The starting design is a 65-residue minibinder whose three helices lie against a mostly helical patch of its target, an HTH cro/C1-type domain-containing protein. All structures and all shifts in binding described here are computed predictions, and none has been checked by experiment.

Target sequence: MTIQQILREKGLSRYQLSKRSGIPWATLADICSGKTALTRCSAGTLGKLSAALDIPMEELLTMTVEQRLAPDGKPKDRSYLEKDLPASLQKALDEYIQGEKDHVSYMDCLWGELYGAINSNQWSNAITLEQADYLRAKYL

Starting binder sequence: SLRQELRIVEEHFDDIVKDREAMRRVRAKLESGVPLSEEDEAMYRALTNLKNQIIELERRIAAAQ

The two are predicted to dock like this:
């Protein structure tokens, strides 16, 4: 069970939880997004969550944030893997994304350019295997 | 193996995309609506077929892990 599931089950927005608990909105945003682990929160913050959600602190500490995983078990959003890509790969990616938005007739050319650029940069070690796998899974 | 099959398809795919002039010409014709020659149409059809094979092989490899 996750904190997001509890909020959905109780019909509480993050704003309502902030007002009920006295926890600042930004702190709750970090907790709900997974930026701040519940195990790293202060005892005071955990106490406020426990009281507002009517959940024992022990149970709260075993909770997870919803995992950002695709159905294949990989993280859903690992956008850091797309930072600082080689220029030729970034160009192929940008053209592919734009071509999808525009529904261009030459989409298979753009697919081929992107697939080839990912493989070439992987084999030359310009990107890591993790980056190459991520780009193929996300876009192709 | 599935990995060996993928490598074979990728080699053929690479042979097509390495021809930068043909890729540029076919893209430009499709973009402008100019009819492809028989040779260009065959190349583009092969590209599409290889793409579909790669996608299917990648899916099968992922399912086997």
């Amino acid at each position: 069970m996750t904190i997001q599931q509890i909020l959905r089950e109780k019909g509480l927005s993050r704003y309502q939880l902030s007002k009920r608990s006295g926890i600042p909105w930004a702190t709750l945003a970090d907790i709900c997004s997974g930026k701040t682990a519940l195990t790293r929160c202060s005892a005071g913050t955990l106490g406020k969550l426990s009281a507002a959600l009517d959940i024992p602190m022990e149970e709260l500490l075993t909770m997870t944030v919803e995992q950002r995983l695709a159905p294949d078990g990989k993280p859903k959003d690992r956008s850091y893997l797309e930072k600082d890509l080689p220029a030729s790969l970034q160009k192929a990616l940008d053209e592919y994304i734009q071509g999808e938005k525009d529904h261009v007739s030459y989409m298979d050319c753009l697919w081929g350019e992107l697939y080839g650029a990912i493989n070439s940069n992987q084999w030359s070690n310009a990107i890591t295997l993790e980056q190459a796998d991520y780009l193929r899974a996300k876009y192709l | 193996s599935l990995r060996q099959e993928l490598r074979i398809v990728e080699e053929h795919f690479d042979d097509i995309v390495k021809d930068r002039e043909a890729m540029r010409r076919v893209r430009a014709k499709l973009e402008s609506g100019v009819p492809l020659s028989e040779e260009d149409e065959a190349m583009y059809r092969a590209l599409t077929n290889l793409k579909n094979q790669i996608i299917e092989l990648e899916r099968r490899i992922a399912a086997a892990q």

On binder helix 1, Glu10, Phe13 and Val17 meet the stretch of target running from Trp111 to Asn119. On helix 2, Arg20 and Arg27 form salt bridges with target Glu113 and Glu95, respectively, while Met23, Leu30 and Glu31 cover the surface around target Tyr106 and Cys109. Helix 3 gathers Tyr44, Leu47, Thr48 and Lys51 around target Asp108 and Cys109, then presents Ile54, Ile55 and Glu58 to target Trp111 and Tyr115. Each round changes the best design so far, and a change is carried forward only where stated.

In round 1, Leu47Val + Ile55Val is predicted to render the binder less sticky toward the target. Both positions are on helix 3, where Leu47 rests on target Cys109 and Ile55 on target Trp111. Valine is one carbon smaller than either and may fall short of these partners, but the variant has no reliable pose and the two effects cannot be separated.

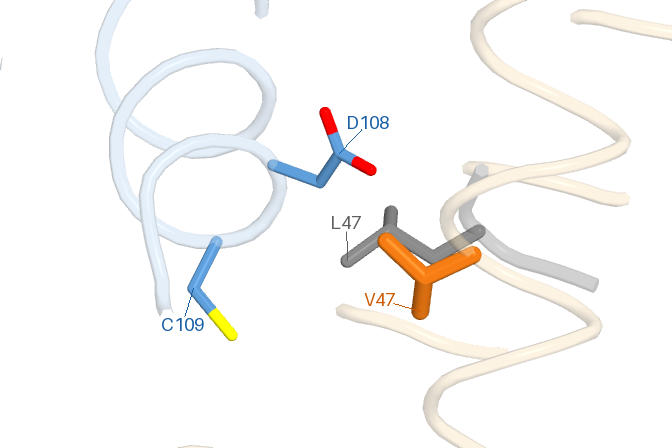
Leu47Val is shown with target Asp108 and Cys109, with the old side chain in gray, the new one in orange and target residues in blue. Dashes in these pictures mark polar contacts in a single prediction; the text goes by what most predictions agree on, which may be fewer bonds.

The computed outcome of round 2, Lys51His, is a strongly destabilized complex. Lys51 on helix 3 forms a salt bridge with target Asp108 and lies against target Trp111. Histidine is shorter and mostly uncharged at neutral pH, so it probably fills neither role well. The variant cannot be placed on the target with confidence.

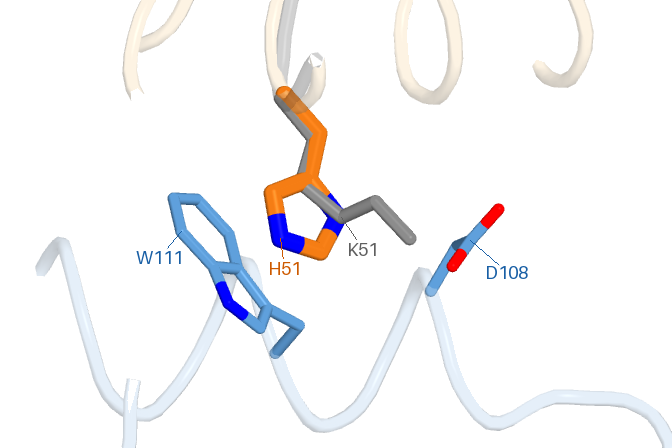
Lys51His is overlaid on the earlier design's pose, beside target Asp108 and Trp111.

For Tyr44Leu in round 3, predicted binding deteriorates relative to the best design so far. Tyr44 on helix 3 touches target Asp108 and Cys109 and hydrogen-bonds to Asp108 and to the backbone of target Ser105. Leucine has neither the ring nor the hydroxyl, and without a dependable pose it is unclear which loss matters more.

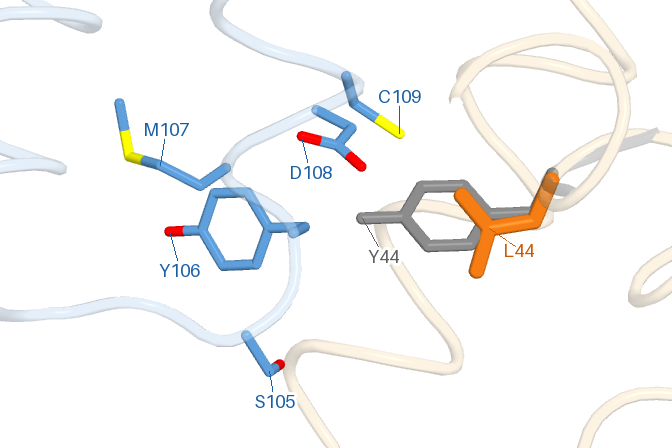
Tyr44Leu is overlaid on the earlier design's pose, next to target Ser105 through Cys109.

In round 4, Arg27Met leaves the modelled binder about as sticky as before. This helix 2 position gives up its salt bridge to target Glu95, keeps its contact with target Tyr106 and gains one with target Cys109. The added nonpolar contact may offset the lost charge pair. Arg27 stays.

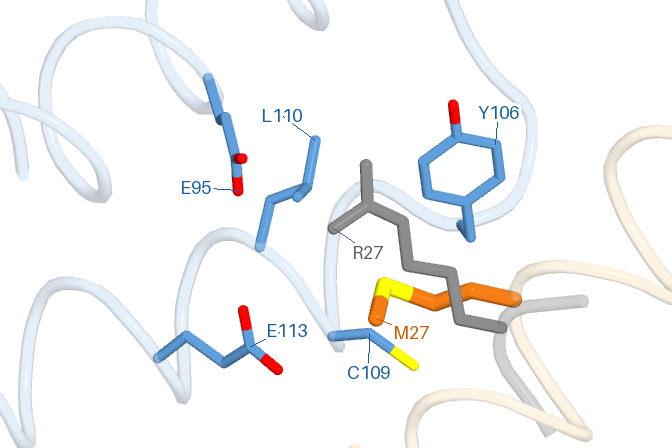
Arg27Met is shown among target residues including Glu95, Tyr106 and Cys109.

Round 5, Glu10Asp + Lys51Arg, is expected to destabilize the complex. Glu10 on helix 1 hydrogen-bonds to target Tyr115 and Asn119, and Lys51 pairs with target Asp108. Both changes preserve charge, which suggests that side-chain length or shape matters at one site or both. No trustworthy pose emerges to show which.

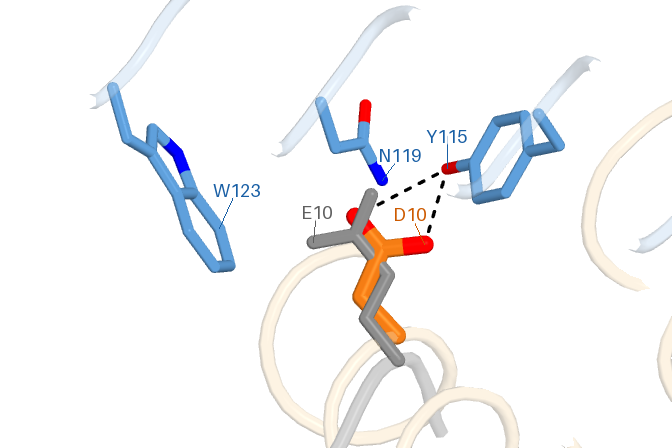
Glu10Asp is shown with target Tyr115, Asn119 and Trp123.

With Met23Phe + Leu47Pro in round 6, predicted binding deteriorates sharply. Met23 on helix 2 lies against target Cys109 and Glu113, and Leu47 meets the same cysteine, whereas the variant finds no well-defined position. Proline lacks the backbone amide hydrogen that a helix relies on and may distort helix 3, although the rigid phenylalanine could also fit poorly.

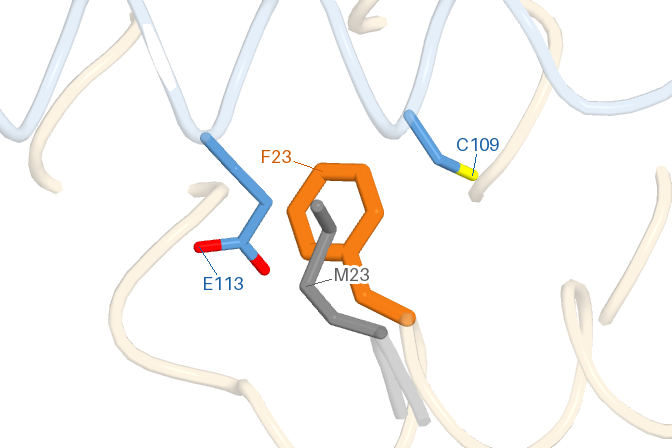
Met23Phe is overlaid on the earlier design's pose, with target Cys109 and Glu113.

In round 7, Val17Ile + Thr48Ile is predicted to make the binder stickier, and both changes are carried forward. On helix 1, Val17 sits on target Gly112, while Ile17 only grazes it and target Gly116. On helix 3, Ile48 loses the threonine's hydrogen bond to target Asp108 but still leans on that residue.

Elsewhere, binder Tyr44 loses its bond to the target Ser105 backbone, and Leu47 and Lys51 lose their packing against target Cys109 and Asp108, respectively. These contacts do not explain the gain. Isoleucine suits a helix somewhat better than valine or threonine, which may contribute, but neither change can be credited alone.

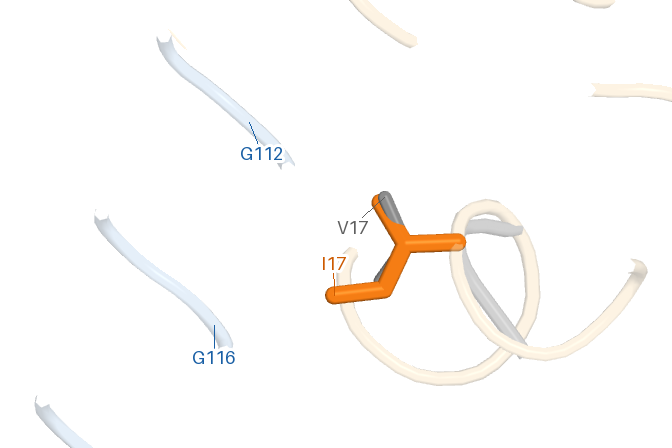
Val17Ile is shown near target Gly112 and Gly116, with the old binder overlaid on the new pose.

The computed outcome of round 8, Arg27Ile, is a complex of essentially unchanged stability. Like methionine, isoleucine forgoes the salt bridge to target Glu95 and lies against target Tyr106 and Cys109. Binder Leu47 regains contact with that cysteine, while Tyr44 stops resting on target Asp108. The salt bridge again appears replaceable, but Arg27 is retained.

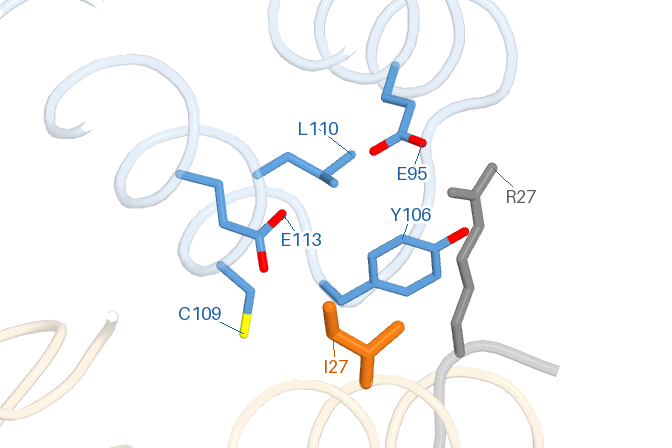
Arg27Ile is shown among target residues including Glu95, Tyr106 and Cys109.

For Ile48Ala in round 9, predicted binding weakens relative to the best design so far. Alanine scarcely reaches target Asp108, against which isoleucine packs. Binder Tyr44 gains hydrogen bonds to the backbone of target Ser105 and Asp108, but these apparently do not compensate. The result suggests that the bulk of Ile48 is useful.

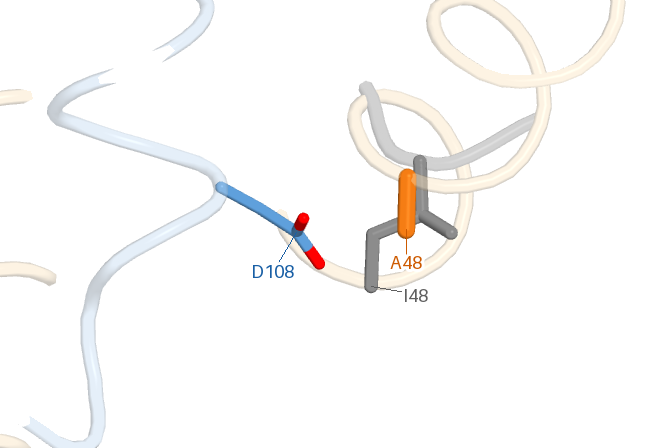
Ile48Ala is shown beside target Asp108.

In round 10, Ile54Asp renders the modelled binder far less sticky. Ile54 on helix 3 lies against the aromatic target residues Trp111 and Tyr115, and the variant has no credible pose. Burying a carboxylate there would strip away its water without supplying an opposite charge, a likely reason for the loss.

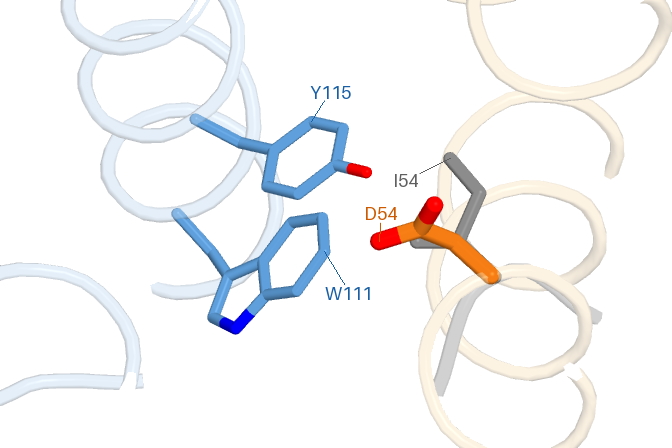
Ile54Asp is overlaid on the earlier design's pose, against target Trp111 and Tyr115.

Round 11, Phe13Leu, is predicted to stabilize the complex, and the change is kept. Leucine at this helix 1 position holds the contacts with target Gly112 and Tyr115 but gives up the one with target Trp111, while binder Leu47 returns to target Cys109. Glycine has no side chain and lets a neighboring helix come close, so a smaller hydrophobic residue may seat better over it than the phenyl ring.

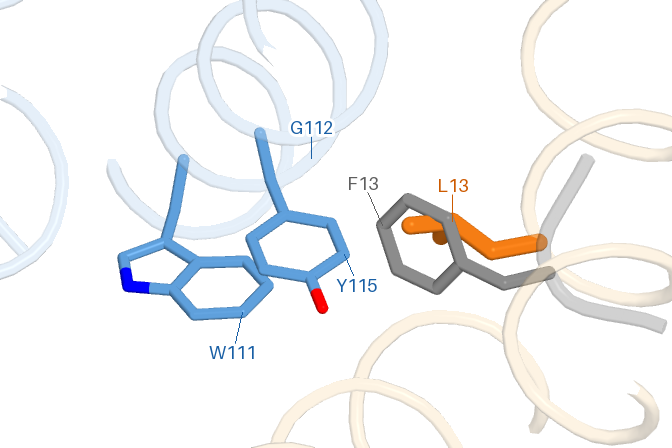
Phe13Leu is shown with target Trp111, Gly112 and Tyr115.

With Leu13Phe + Ile48Ser in round 12, computed binding deteriorates. Phe13 again touches target Trp111, and Ser48 hydrogen-bonds to target Asp108 in place of packing against it. Binder Lys51 regains packing on that aspartate, and Tyr44 trades a bond to its side chain for bonds to the backbone of target Ser105 and Asp108. Undoing the previous gain probably accounts for some of the decline, and the share due to serine is unknown.

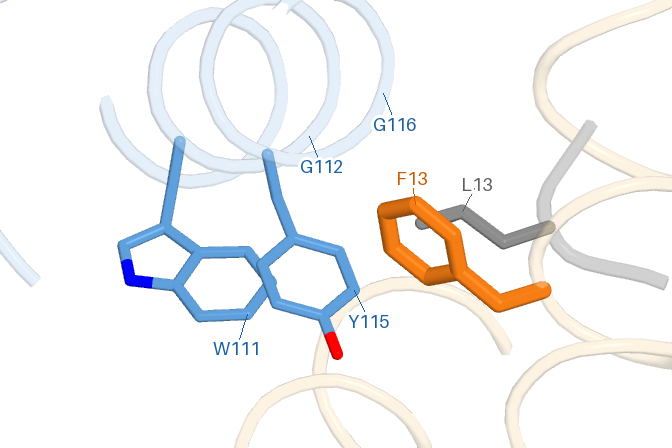
Leu13Phe is shown with target Trp111, Gly112, Tyr115 and Gly116.

In round 13, Arg27Glu + Leu47Lys is expected to make the binder much less sticky. It adopts a different pose, in which neither new residue keeps a steady hold on the target. In the earlier arrangement, Glu27 would face the like charge of target Glu95, and Lys47 would bring a charge into the nonpolar contact with target Cys109. Either could drive the shift.

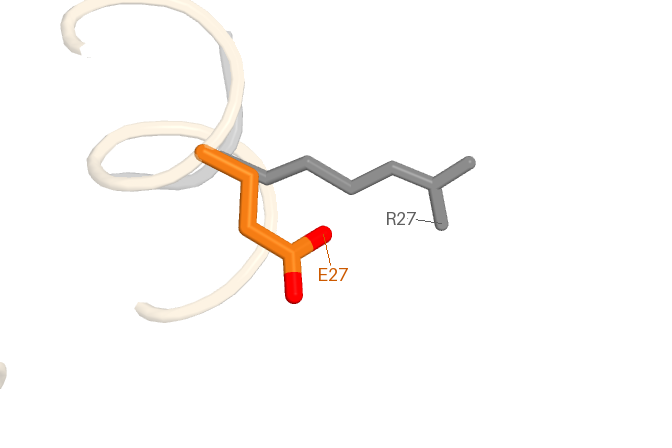
Arg27Glu is shown with the old binder overlaid on the new pose and no target residue near enough to draw.

The predicted outcome of round 14, Leu13Glu, is a greatly destabilized complex. Leu13 covers target Gly112 and Tyr115, whereas the glutamate variant cannot be reliably positioned. As at binder position 54, a charge is probably costly on a closely packed, uncharged surface.

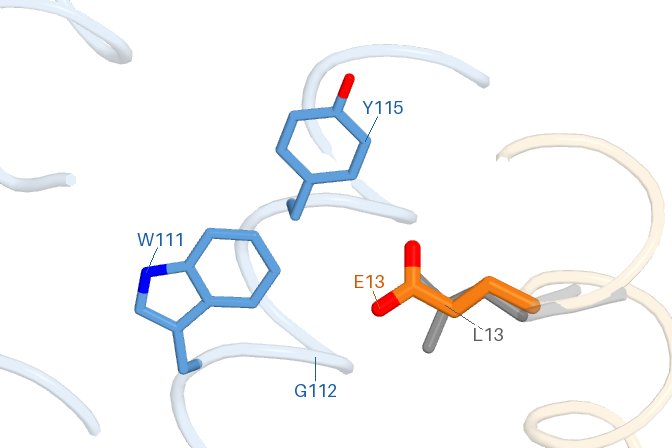
Leu13Glu is overlaid on the earlier design's pose, with target Trp111, Gly112 and Tyr115.

For Asp14Phe in round 15, predicted binding persists about unchanged. Asp14 on helix 1 only brushes target Gly116, while phenylalanine spreads across target Gly116, Asn119 and Trp123. Neighboring binder Leu13 loses contact with target Gly112, however, so the gain and loss may cancel. The change is not adopted.

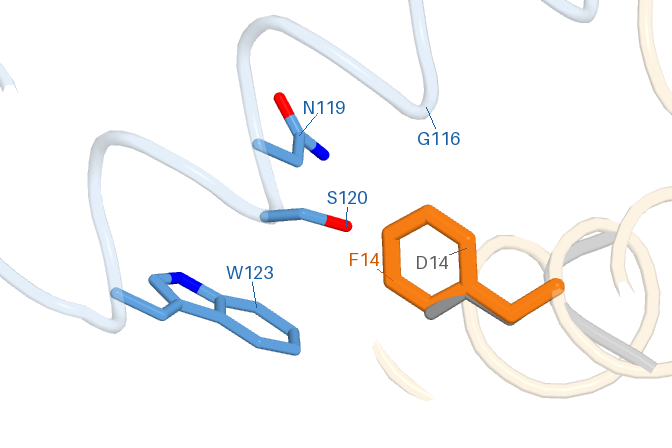
Asp14Phe is shown with target Gly116, Asn119, Ser120 and Trp123, with the old binder overlaid on the new pose.

In round 16, Leu13Asn + Arg27Val renders the modelled binder far less sticky. Leu13 contacts target Gly112 and Tyr115, and Arg27 contacts target Glu95 and Tyr106, but the variant yields no convincing pose. Since position 27 tolerates methionine and isoleucine, the polar asparagine is the likelier cause, although valine is not tested alone.

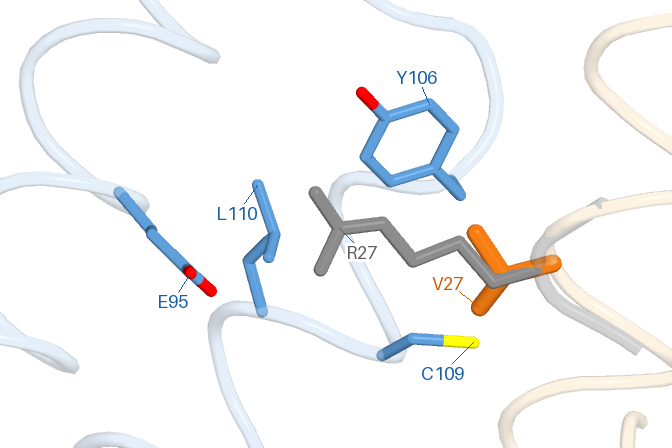
Arg27Val is overlaid on the earlier design's pose, near target Glu95, Tyr106, Cys109 and Leu110.

Round 17, Glu58Arg, is predicted to stabilize the complex, and the change is kept. Glu58 on helix 3 hydrogen-bonds to target Tyr115, whereas arginine packs against that tyrosine and target Arg136. This brings two positive charges close together, which is ordinarily unfavorable. Arginine's flat guanidinium group can stack on aromatic rings and on other arginines, so packing may outweigh the repulsion, though the contacts do not establish this.

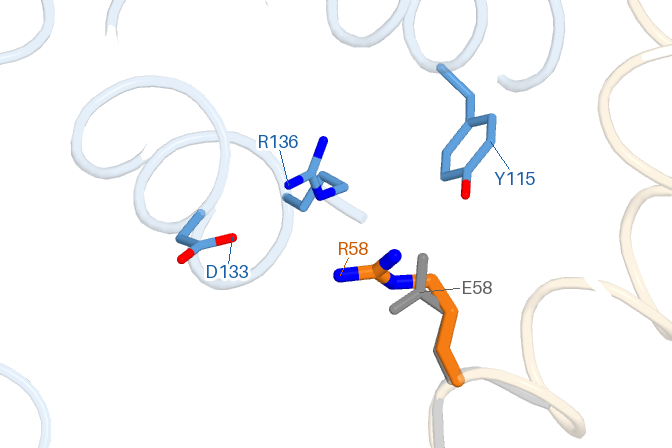
Glu58Arg is shown with target Tyr115, Asp133 and Arg136.

The best design overall carries Phe13Leu + Val17Ile + Thr48Ile + Glu58Arg. Its predicted binding is far better than that of the starting design, and its interface is modelled with confidence.

Final binder sequence: SLRQELRIVEEHLDDIIKDREAMRRVRAKLESGVPLSEEDEAMYRALINLKNQIIELRRRIAAAQ

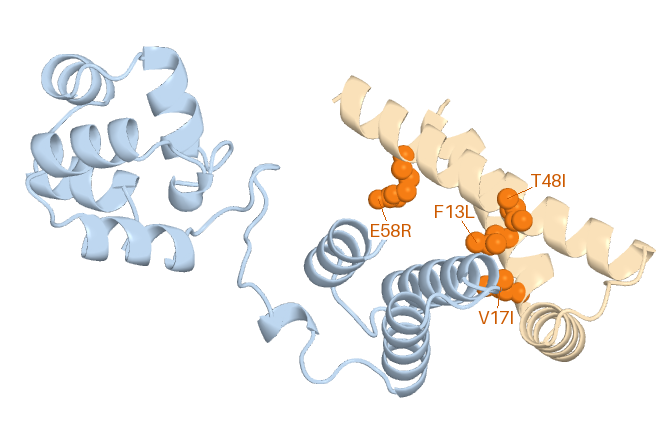
The whole final complex is shown with the target in pale blue, the binder in pale orange and the side chains that differ from the start as orange spheres.

The predictions favor a binder that covers target Trp111, Gly112 and Tyr115 with hydrophobic side chains: leucine in preference to phenylalanine at binder position 13, and isoleucine at 54, with Ile55 alongside. Around target Asp108 and Cys109, they favor tyrosine over leucine at binder position 44, isoleucine over alanine at 48, and a salt-bridging lysine at 51. Arginine is preferred to glutamate at 58, despite the nearby target Arg136.

Binder Glu10, Met23, Leu47 and Ile55 are best left in place, although the evidence for them, as for Ile17, comes only from paired changes. Binder Arg20, Leu30 and Glu31 also make contacts but are untested. Position 27 accepts arginine, methionine or isoleucine, and extra aromatic contact at 14 brings no clear benefit.

The predictions argue against acidic residues at 13 and 54, histidine at 51 and trimming the side chains that helix 3 presents to the target. With less certainty, they also disfavor asparagine at 13, glutamate at 27, and proline or lysine at 47.